The target is the tRNA (pseudouridine(54)-N(1))-methyltransferase from Thermoprotei, shown here as a sequence that may be one domain of it: MISRLFLVKSSTSHTAADFNIKSFASSSGRMDVIARAIISALRLRNNIRKNVTFLGVLEGPPDPPKLIRACGEELHYLPDCEIEIAKILVSLLKGNNVRGFHLERKSFKTIITEFFESSEYAIYYLEKDGVDIRKASFPSDKKLLFILGDHLGLDVESEKWIRDLKIPIISLGPKFYFTSHCITIVNEELDRLKFFS

The binder is a nanobody, numbered like the target by simple position along the chain, and it started as: QVQLQESGGGLVQPGGSLRLSCAASGDISKYILLGWYRQSPGKQRELVATILNGTTTDHVYSVKGRFTISRENAKNAWYLQMNSLKPEDTGVYYCHAVNPNRERSWGQGTQVTVSS

Predicted complex (target, then binder):
């Protein structure tokens, strides 16, 4: 089964556990976007997508950058609700070990450049001006990385970095979807492709 | 696809400086990426600094303000100036380049050791 990676940049999500769980979205710089994206990337009704890795780049205050990595193959359990994921993210930001989750200090530019320079990955940016995902061809011998922005999209500088690298652009159609819904759409389109049989 | 050769590694005390050089066997003026990676003992190779489209530089957080990547097209070379070296900077440093056809080239590596 071909590995899938989802990389979401949050320009506003806090980089410390300095927010109130009871007002998670408003006090965390919209880390709820990251929490929902984790669920969409990794969680099925009764199962975990073992071939999926989620990468969340947090570039909000007070101490950017931080990279959260959630590895499906390491997970035995993953909550299916936003608040329980938020508690995991708080624990990670406090420096605690959580099975299947890793915290690193990497910027968006760094992680994108590392993936681009590796021969193991086919990398795509999700944006409306791209090729229809249903018409795209995906290599069968590479790990597939999909890059997404948060609720604000990517900032101008980050988008310029991607486009200057000539990373191919994939469209999910004419509608503006939540970040988590984009991940679900990509997962479903890939689940339907026979090259995962 | 060019051949790459690093030079300038060695043993240095904490707080010291080194300048790494990467010489290319051919024209690098049109390359998408020119970069430096390092590999510490027991760890994966990691990016240190890069030049995008020959002009835009980026440095990883751990070396920002201490290391500076630069290039010299007339010599088909690029450099890593490393100042205020720390023991955690110890490792094998590799130069790396990606041409317009996305063909990747790696140097052989040069050892940098920071110890008292």
């Amino acid at each position: 089964m071909i590995s899938r990676l989802f990389l979401v940049k949050s320009s506003t999500s806090h980089t410390a556990a300095d927010f109130n769980i009871k007002s998670f979205a408003s006090s965390s710089g919209r880390m709820d976007v990251i929490a929902r994206a984790i669920i969409s990337a990794l969680r099925l009704r009764n199962n975990i997508r073992k071939n999926v890795t989620f990468l969340g780049v947090l570039e909000g205050p007070p101490d950017p950058p931080k990279l959260i990595r959630a590895c499906g193959e390491e997970l035995h359990y993953l909550p299916d609700c936003e608040i329980e994921i938020a508690k995991i993210l708080v624990s990670l930001l406090k420096g605690n070990n959580v099975r299947g989750f890793h915290l690193e200090r990497k910027s968006f530019k760094t992680i994108i450049t590392e993936f681009f320079e590796s021969s193991e990955y086919a990398i795509y940016y999700l944006e409306k001006d791209g090729v229809d995902i249903r018409k795209a061809s995906f290599p069968s011998d590479k790990k597939l990385l999909f890059i997404l922005g948060d609720h604000l999209g990517l900032d101008v500088e980050s988008e310029k970095w991607i486009r200057d690298l000539k990373i191919p652009i994939i469209s999910l159609g004419p509608k503006f979807y939540f970040t988590s819904h984009c991940i679900t759409i990509v997962n479903e389109e890939l689940d339907r492709l026979k090259f995962f049989s | 696809q060019v051949q790459l050769q690093e030079s300038g590694g060695g043993l240095v005390q904490p707080g010291g400086s080194l300048r790494l050089s990467c010489a290319a066997s051919g024209d690098i003026s049109k390359y998408i990426l020119l970069g430096w990676y390092r590999q510490s003992p027991g760890k994966q190779r990691e990016l240190v600094a890069t030049i995008l489209n020959g002009t835009t530089t980026d440095h990883v957080y751990s070396v920002k303000g201490r290391f500076t990547i630069s290039r010299e097209n007339a010599k088909n070379a690029w450099y890593l100036q490393m100042n205020s070296l720390k023991p955690e900077d110890t490792g094998v440093y590799y130069c790396h380049a990606v041409n317009p056809n996305r063909e990747r080239s790696w140097g052989q590596g040069t050892q940098v050791t920071v110890s008292s």

Every structure and every outcome below was computed by a prediction model, and none has been tested at the bench.

The first mutant carried L33F. Leu33, in the binder's CDR1, packed against Phe116, Glu117 and Leu165 of the target. With phenylalanine there, the mutant was a much poorer predicted binder than the starting design, which stayed the current lead. The model gave no reliable placement for Phe33, so the contacts cannot say why; the larger ring may simply not have fitted where leucine did.

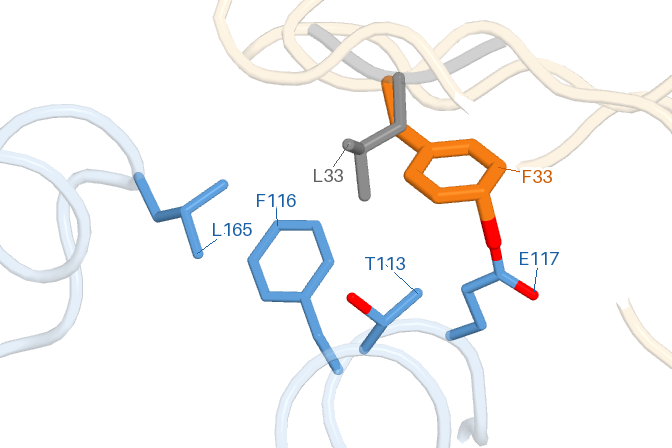
L33F in close-up, with the old side chain gray, the new one orange, and target residues Thr113, Phe116, Glu117 and Leu165 blue. Each close-up shows one of several predicted models, with close polar atoms joined by dashes; only those that persist from model to model count as bonds in the text.

Next came H96E, in CDR3. His96 packed on the target's Glu117 and hydrogen-bonded to it. The replacement was predicted to diminish binding severely, and the lead was unchanged. No dependable pose came back, but the likely problem is charge: glutamate would set a second negative group near Glu117.

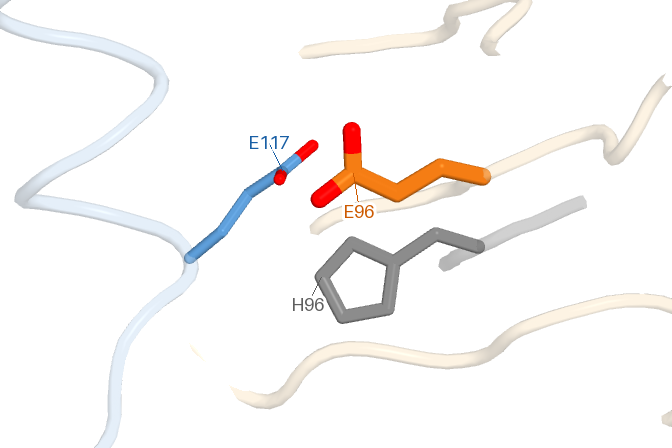
H96E in close-up, with the target's Glu117.

T50R changed a CDR2 residue. Thr50 was a small side chain resting on the target's Trp161. Arginine was expected to hurt binding badly, so the current lead was kept. The model could not place Arg50 with confidence. A long, charged side chain in place of a short, neutral one is the probable difficulty.

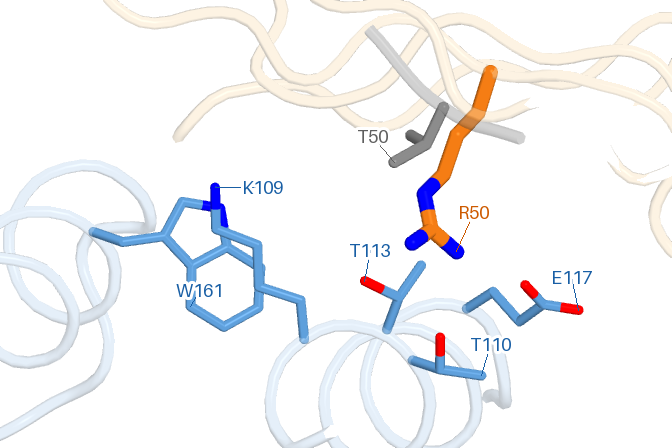
T50R in close-up, with target residues Lys109, Thr110, Thr113, Glu117 and Trp161.

The same threonine, with the same contact to Trp161, was then replaced by an aromatic residue in T50Y. This mutant too was predicted to bind far worse, and it was set aside. Again there was no trustworthy pose. Tyrosine could in principle stack on a tryptophan, yet it is much bulkier than threonine, and size is what it shares with arginine.

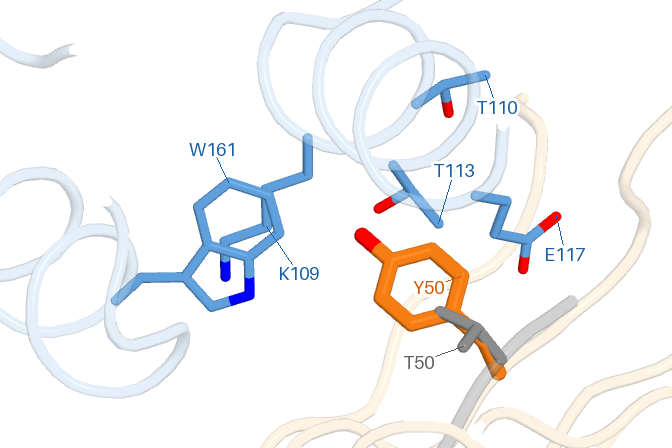
T50Y in close-up, with target residues Lys109, Thr110, Thr113, Glu117 and Trp161.

P100A moved to CDR3, where Pro100 had no steady contact with the target. The mutant was a better predicted binder and became the current lead. Ala100 itself only grazed Lys166. Nearby, though, Val98 now packed on Phe116, and the side chain of Arg102 hydrogen-bonded to the backbone of Ser118 and Tyr121. In exchange, Leu47's backbone hydrogen bond to Glu114 and Val60's packing on Thr110 disappeared. Proline stiffens a chain, so its removal may have let the loop settle differently.

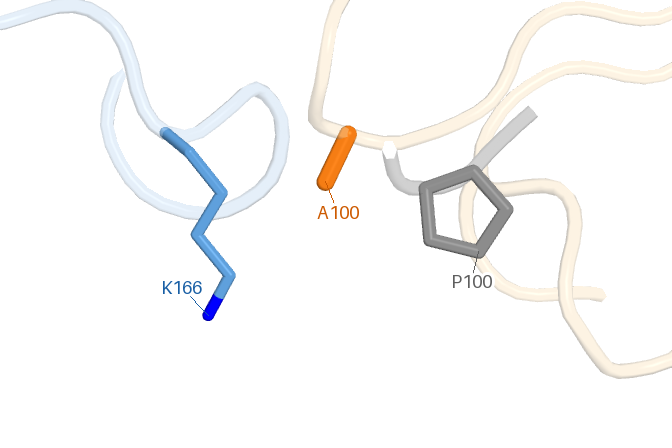
P100A in close-up, with the target's Lys166.

V98A, made on that new lead, trimmed the valine that packed on Phe116 and Glu117. Binding was predicted to improve again, and V98A was carried forward. The contacts do not explain this gain. Ala98 made only slight contact with Phe116 and Glu117, and although Ala100 now packed on Lys166, Ile32 lost Phe116, Leu33 lost Glu117, and Tyr37 lost its hydrogen bond to Glu117. Perhaps the smaller side chain relieved some crowding.

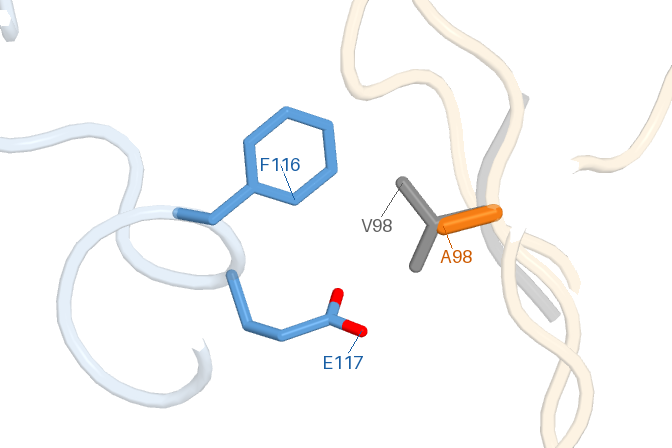
V98A in close-up, with target residues Phe116 and Glu117.

L52T tested CDR2, where Leu52 packed on Trp161, Asp164 and Leu165. The mutant was predicted to bind about as well as the current lead, which was retained. Thr52 kept Trp161 and Asp164 and added a hydrogen bond to Asp164, but gave up Leu165. A polar contact may have roughly paid for the lost greasy one.

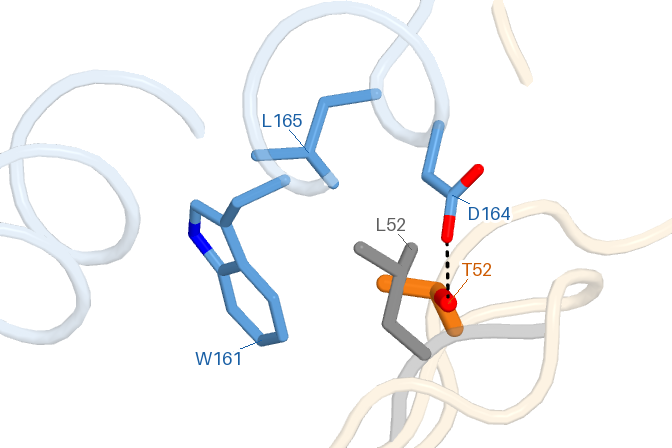
L52T in close-up, with target residues Trp161, Asp164 and Leu165.

L33T/D58T made two replacements together. Leu33 now packed on Phe116 and Leu165, while Asp58 in CDR2 packed on Lys109 and Trp161 and hydrogen-bonded to Thr110. The double mutant brought a large predicted loss, and the lead stood. Neither new threonine was placed reliably. One replacement removed greasy surface and the other a negative charge beside Lys109; either or both could be to blame.

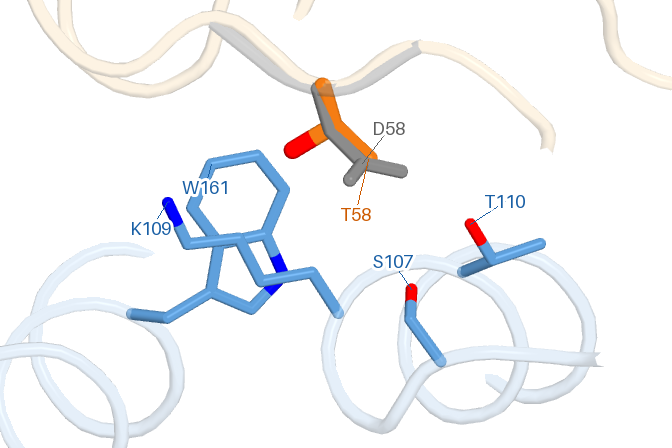
D58T from the double mutant, laid onto the earlier design's pose, with target residues Ser107, Lys109, Thr110 and Trp161.

L52D returned to Leu52 and its contacts with Trp161, Asp164 and Leu165. Aspartate made a far poorer predicted binder, so leucine stayed. The pose was uncertain, but a negative charge close to Asp164, in place of a greasy side chain, is a plausible cause. Neutral Thr52 had avoided that conflict.

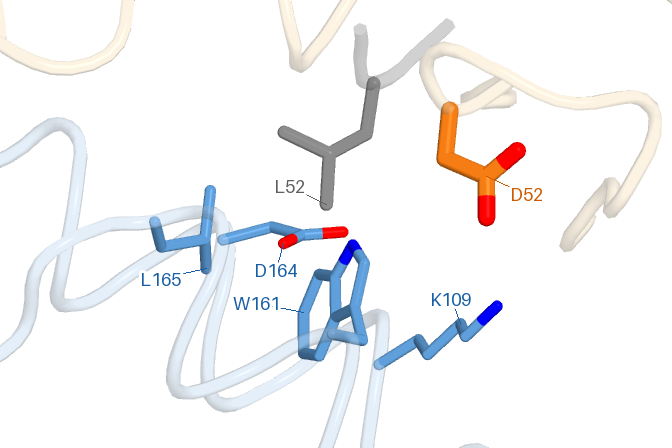
L52D in close-up, with target residues Lys109, Trp161, Asp164 and Leu165.

L33H put a polar ring where Leu33 packed on Phe116 and Leu165. It was expected to hurt binding greatly, and the current lead did not change. No firm pose was available for His33. Histidine is more polar than leucine, and so probably a weaker partner for two greasy residues.

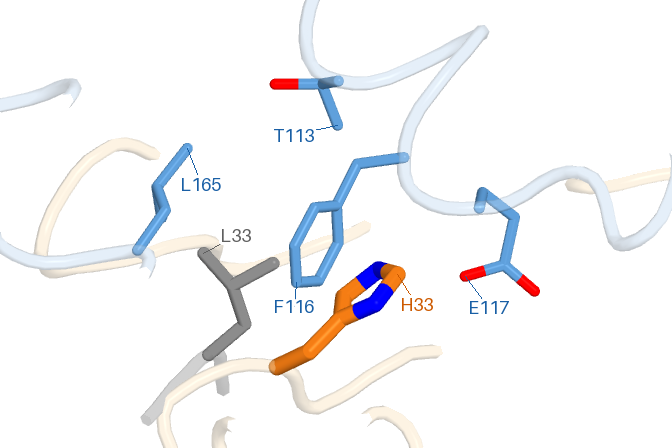
L33H in close-up, with target residues Thr113, Phe116, Glu117 and Leu165.

L33F was then tried again, now with alanine at positions 98 and 100. Leu33 still packed on Phe116 and Leu165. The predicted loss was once more large, and the mutant was dropped. This time Phe33 was placed, and it packed on Thr113, Phe116, Glu117 and Leu165. More contact did not mean better predicted binding; the ring's bulk may carry a cost that the contacts do not show.

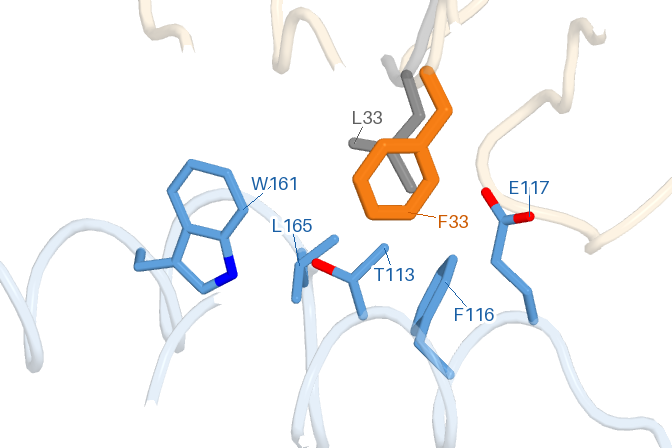
L33F on the later design, with target residues Thr113, Phe116, Glu117, Trp161 and Leu165.

T50N offered a smaller change at Thr50, which still rested on Trp161. The mutant was a poorer predicted binder, though not as drastically as with arginine or tyrosine, and threonine was kept. Asn50 hydrogen-bonded to Glu117 but no longer packed on Trp161. Leu33 and Tyr37 also gained contacts with Glu117. Those polar gains evidently did not make up for whatever was lost, perhaps the packing on Trp161.

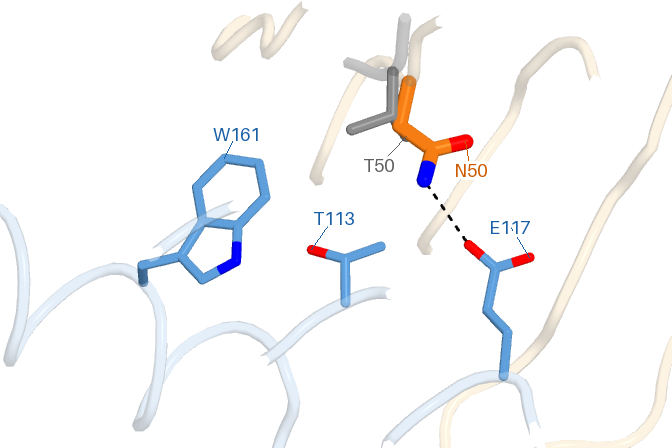
T50N in close-up, with target residues Thr113, Glu117 and Trp161.

N53R/R104H paired a CDR2 replacement with one in CDR3. Asn53 only brushed Asp164, whereas Arg104 packed on Glu117 and its side chain hydrogen-bonded to that residue's backbone. Together the replacements were predicted to bind worse, and neither was adopted. Arg53 packed on Asp164 but lay near the like-charged Lys166. His104 kept the backbone hydrogen bond and touched Phe116, while His96 lost its hydrogen bond to Glu117. Repulsion at Lys166 or a weaker positive charge beside Glu117 might be responsible; the pair cannot be separated.

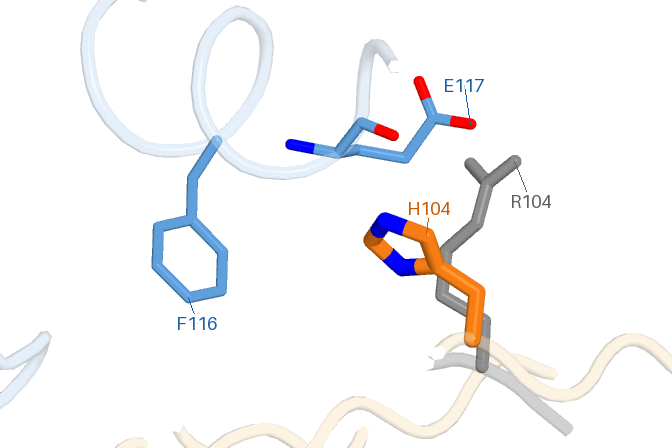
R104H from the double mutant, with target residues Phe116 and Glu117.

L52F/N53V changed two neighbors in CDR2: Leu52, on Trp161, Asp164 and Leu165, and Asn53, barely in reach of Asp164. The result was a much poorer predicted binder, and the lead remained. Phe52 packed on Thr113, Phe116, Trp161 and Leu165, Val53 had no steady contact, and the whole nanobody sat differently on the target. The larger ring may have forced that shift, though the pair leaves this open.

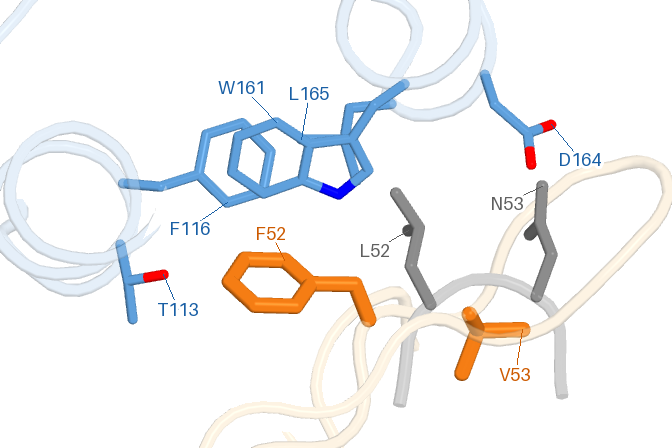
L52F/N53V in close-up, with target residues Thr113, Phe116, Trp161, Asp164 and Leu165.

T55G/N99D altered two residues at the edge of the interface. Thr55 in CDR2 had no steady contact, and Asn99 in CDR3 only skimmed Phe116. The mutant was predicted to bind better and became the current lead. Gly55 and Asp99 touched the target no more than their predecessors had. Around them, Ile32 packed on Phe116, Leu33 on Glu117 and Thr56 on Lys160, while Ala100 let go of Lys166. Any benefit therefore looks indirect, and it cannot be assigned to one replacement.

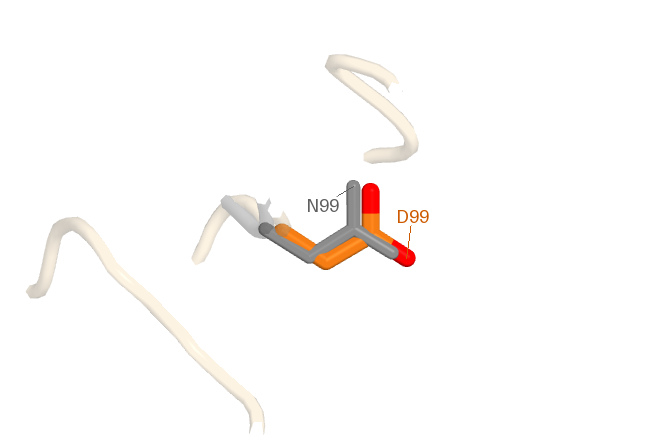
N99D from the double mutant, with no target residue close enough to be drawn.

R102K tested a CDR3 arginine that packed on Phe116 and whose side chain hydrogen-bonded to the backbone of Phe116, Ser118 and Tyr121. Predicted binding was essentially unchanged, so the lead was left as it was. Lys102 had no steady contact at all, which makes the result surprising. Retaining the positive charge may have been enough.

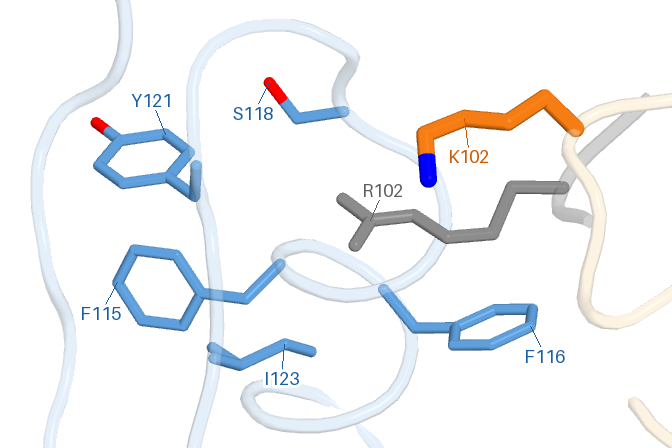
R102K in close-up, with target residues Phe115, Phe116, Ser118, Tyr121 and Ile123.

L52R gave Leu52, still packed on Trp161, Asp164 and Leu165, a positive charge. A severe predicted loss followed, and leucine was kept. Arg52 had no reliable pose. Asp164 might have welcomed the charge, but the long polar side chain probably suited the greasy surroundings poorly.

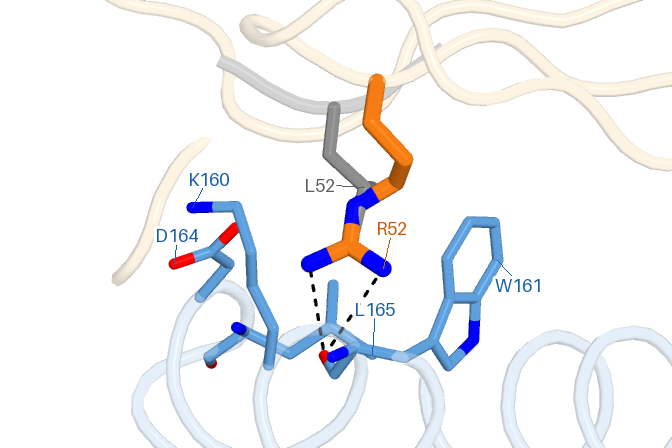
L52R in close-up, with target residues Lys160, Trp161, Asp164 and Leu165.

The best design overall was therefore the one carrying V98A, T55G, N99D and P100A, a far better predicted binder than the start: QVQLQESGGGLVQPGGSLRLSCAASGDISKYILLGWYRQSPGKQRELVATILNGGTTDHVYSVKGRFTISRENAKNAWYLQMNSLKPEDTGVYYCHAADANRERSWGQGTQVTVSS

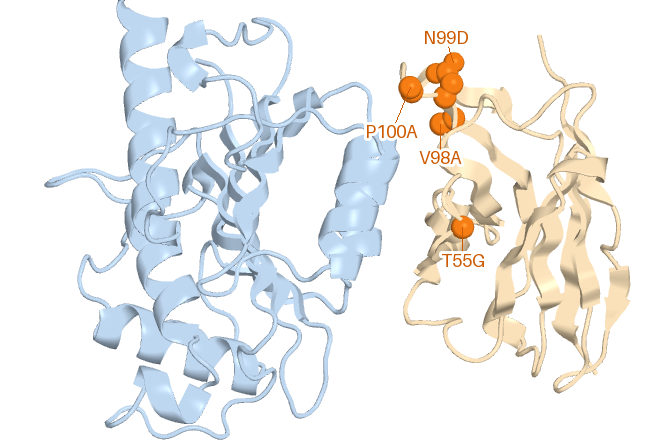
The whole final complex, with the target pale blue, the binder pale orange, and the side chains that differ from the start shown as orange spheres.

The predictions favor a binder that meets the greasy patch of Phe116, Trp161 and Leu165 with side chains of the right size. At position 33 that means leucine: phenylalanine and histidine both failed, as did threonine when paired with D58T. Position 52 favors leucine, with threonine about equal; either charge was harmful, and phenylalanine failed alongside N53V. Position 50 calls for small threonine, since arginine, tyrosine and even asparagine did worse.

Around Glu117, the predictions favor His96 and warn against a negative charge there. Arg104 is worth keeping, although its replacement was tested only together with N53R. Asp58, beside Lys109, deserves the same caution, because it was changed only along with Leu33. Position 102 accepted lysine in place of arginine.

In CDR3, alanine was favored at positions 98 and 100, a reminder that a smaller side chain can help without adding contacts of its own. T55G and N99D are best kept as a pair until each is tested alone. Above all, extra contacts were no guarantee: Phe33 gained several and still fared badly.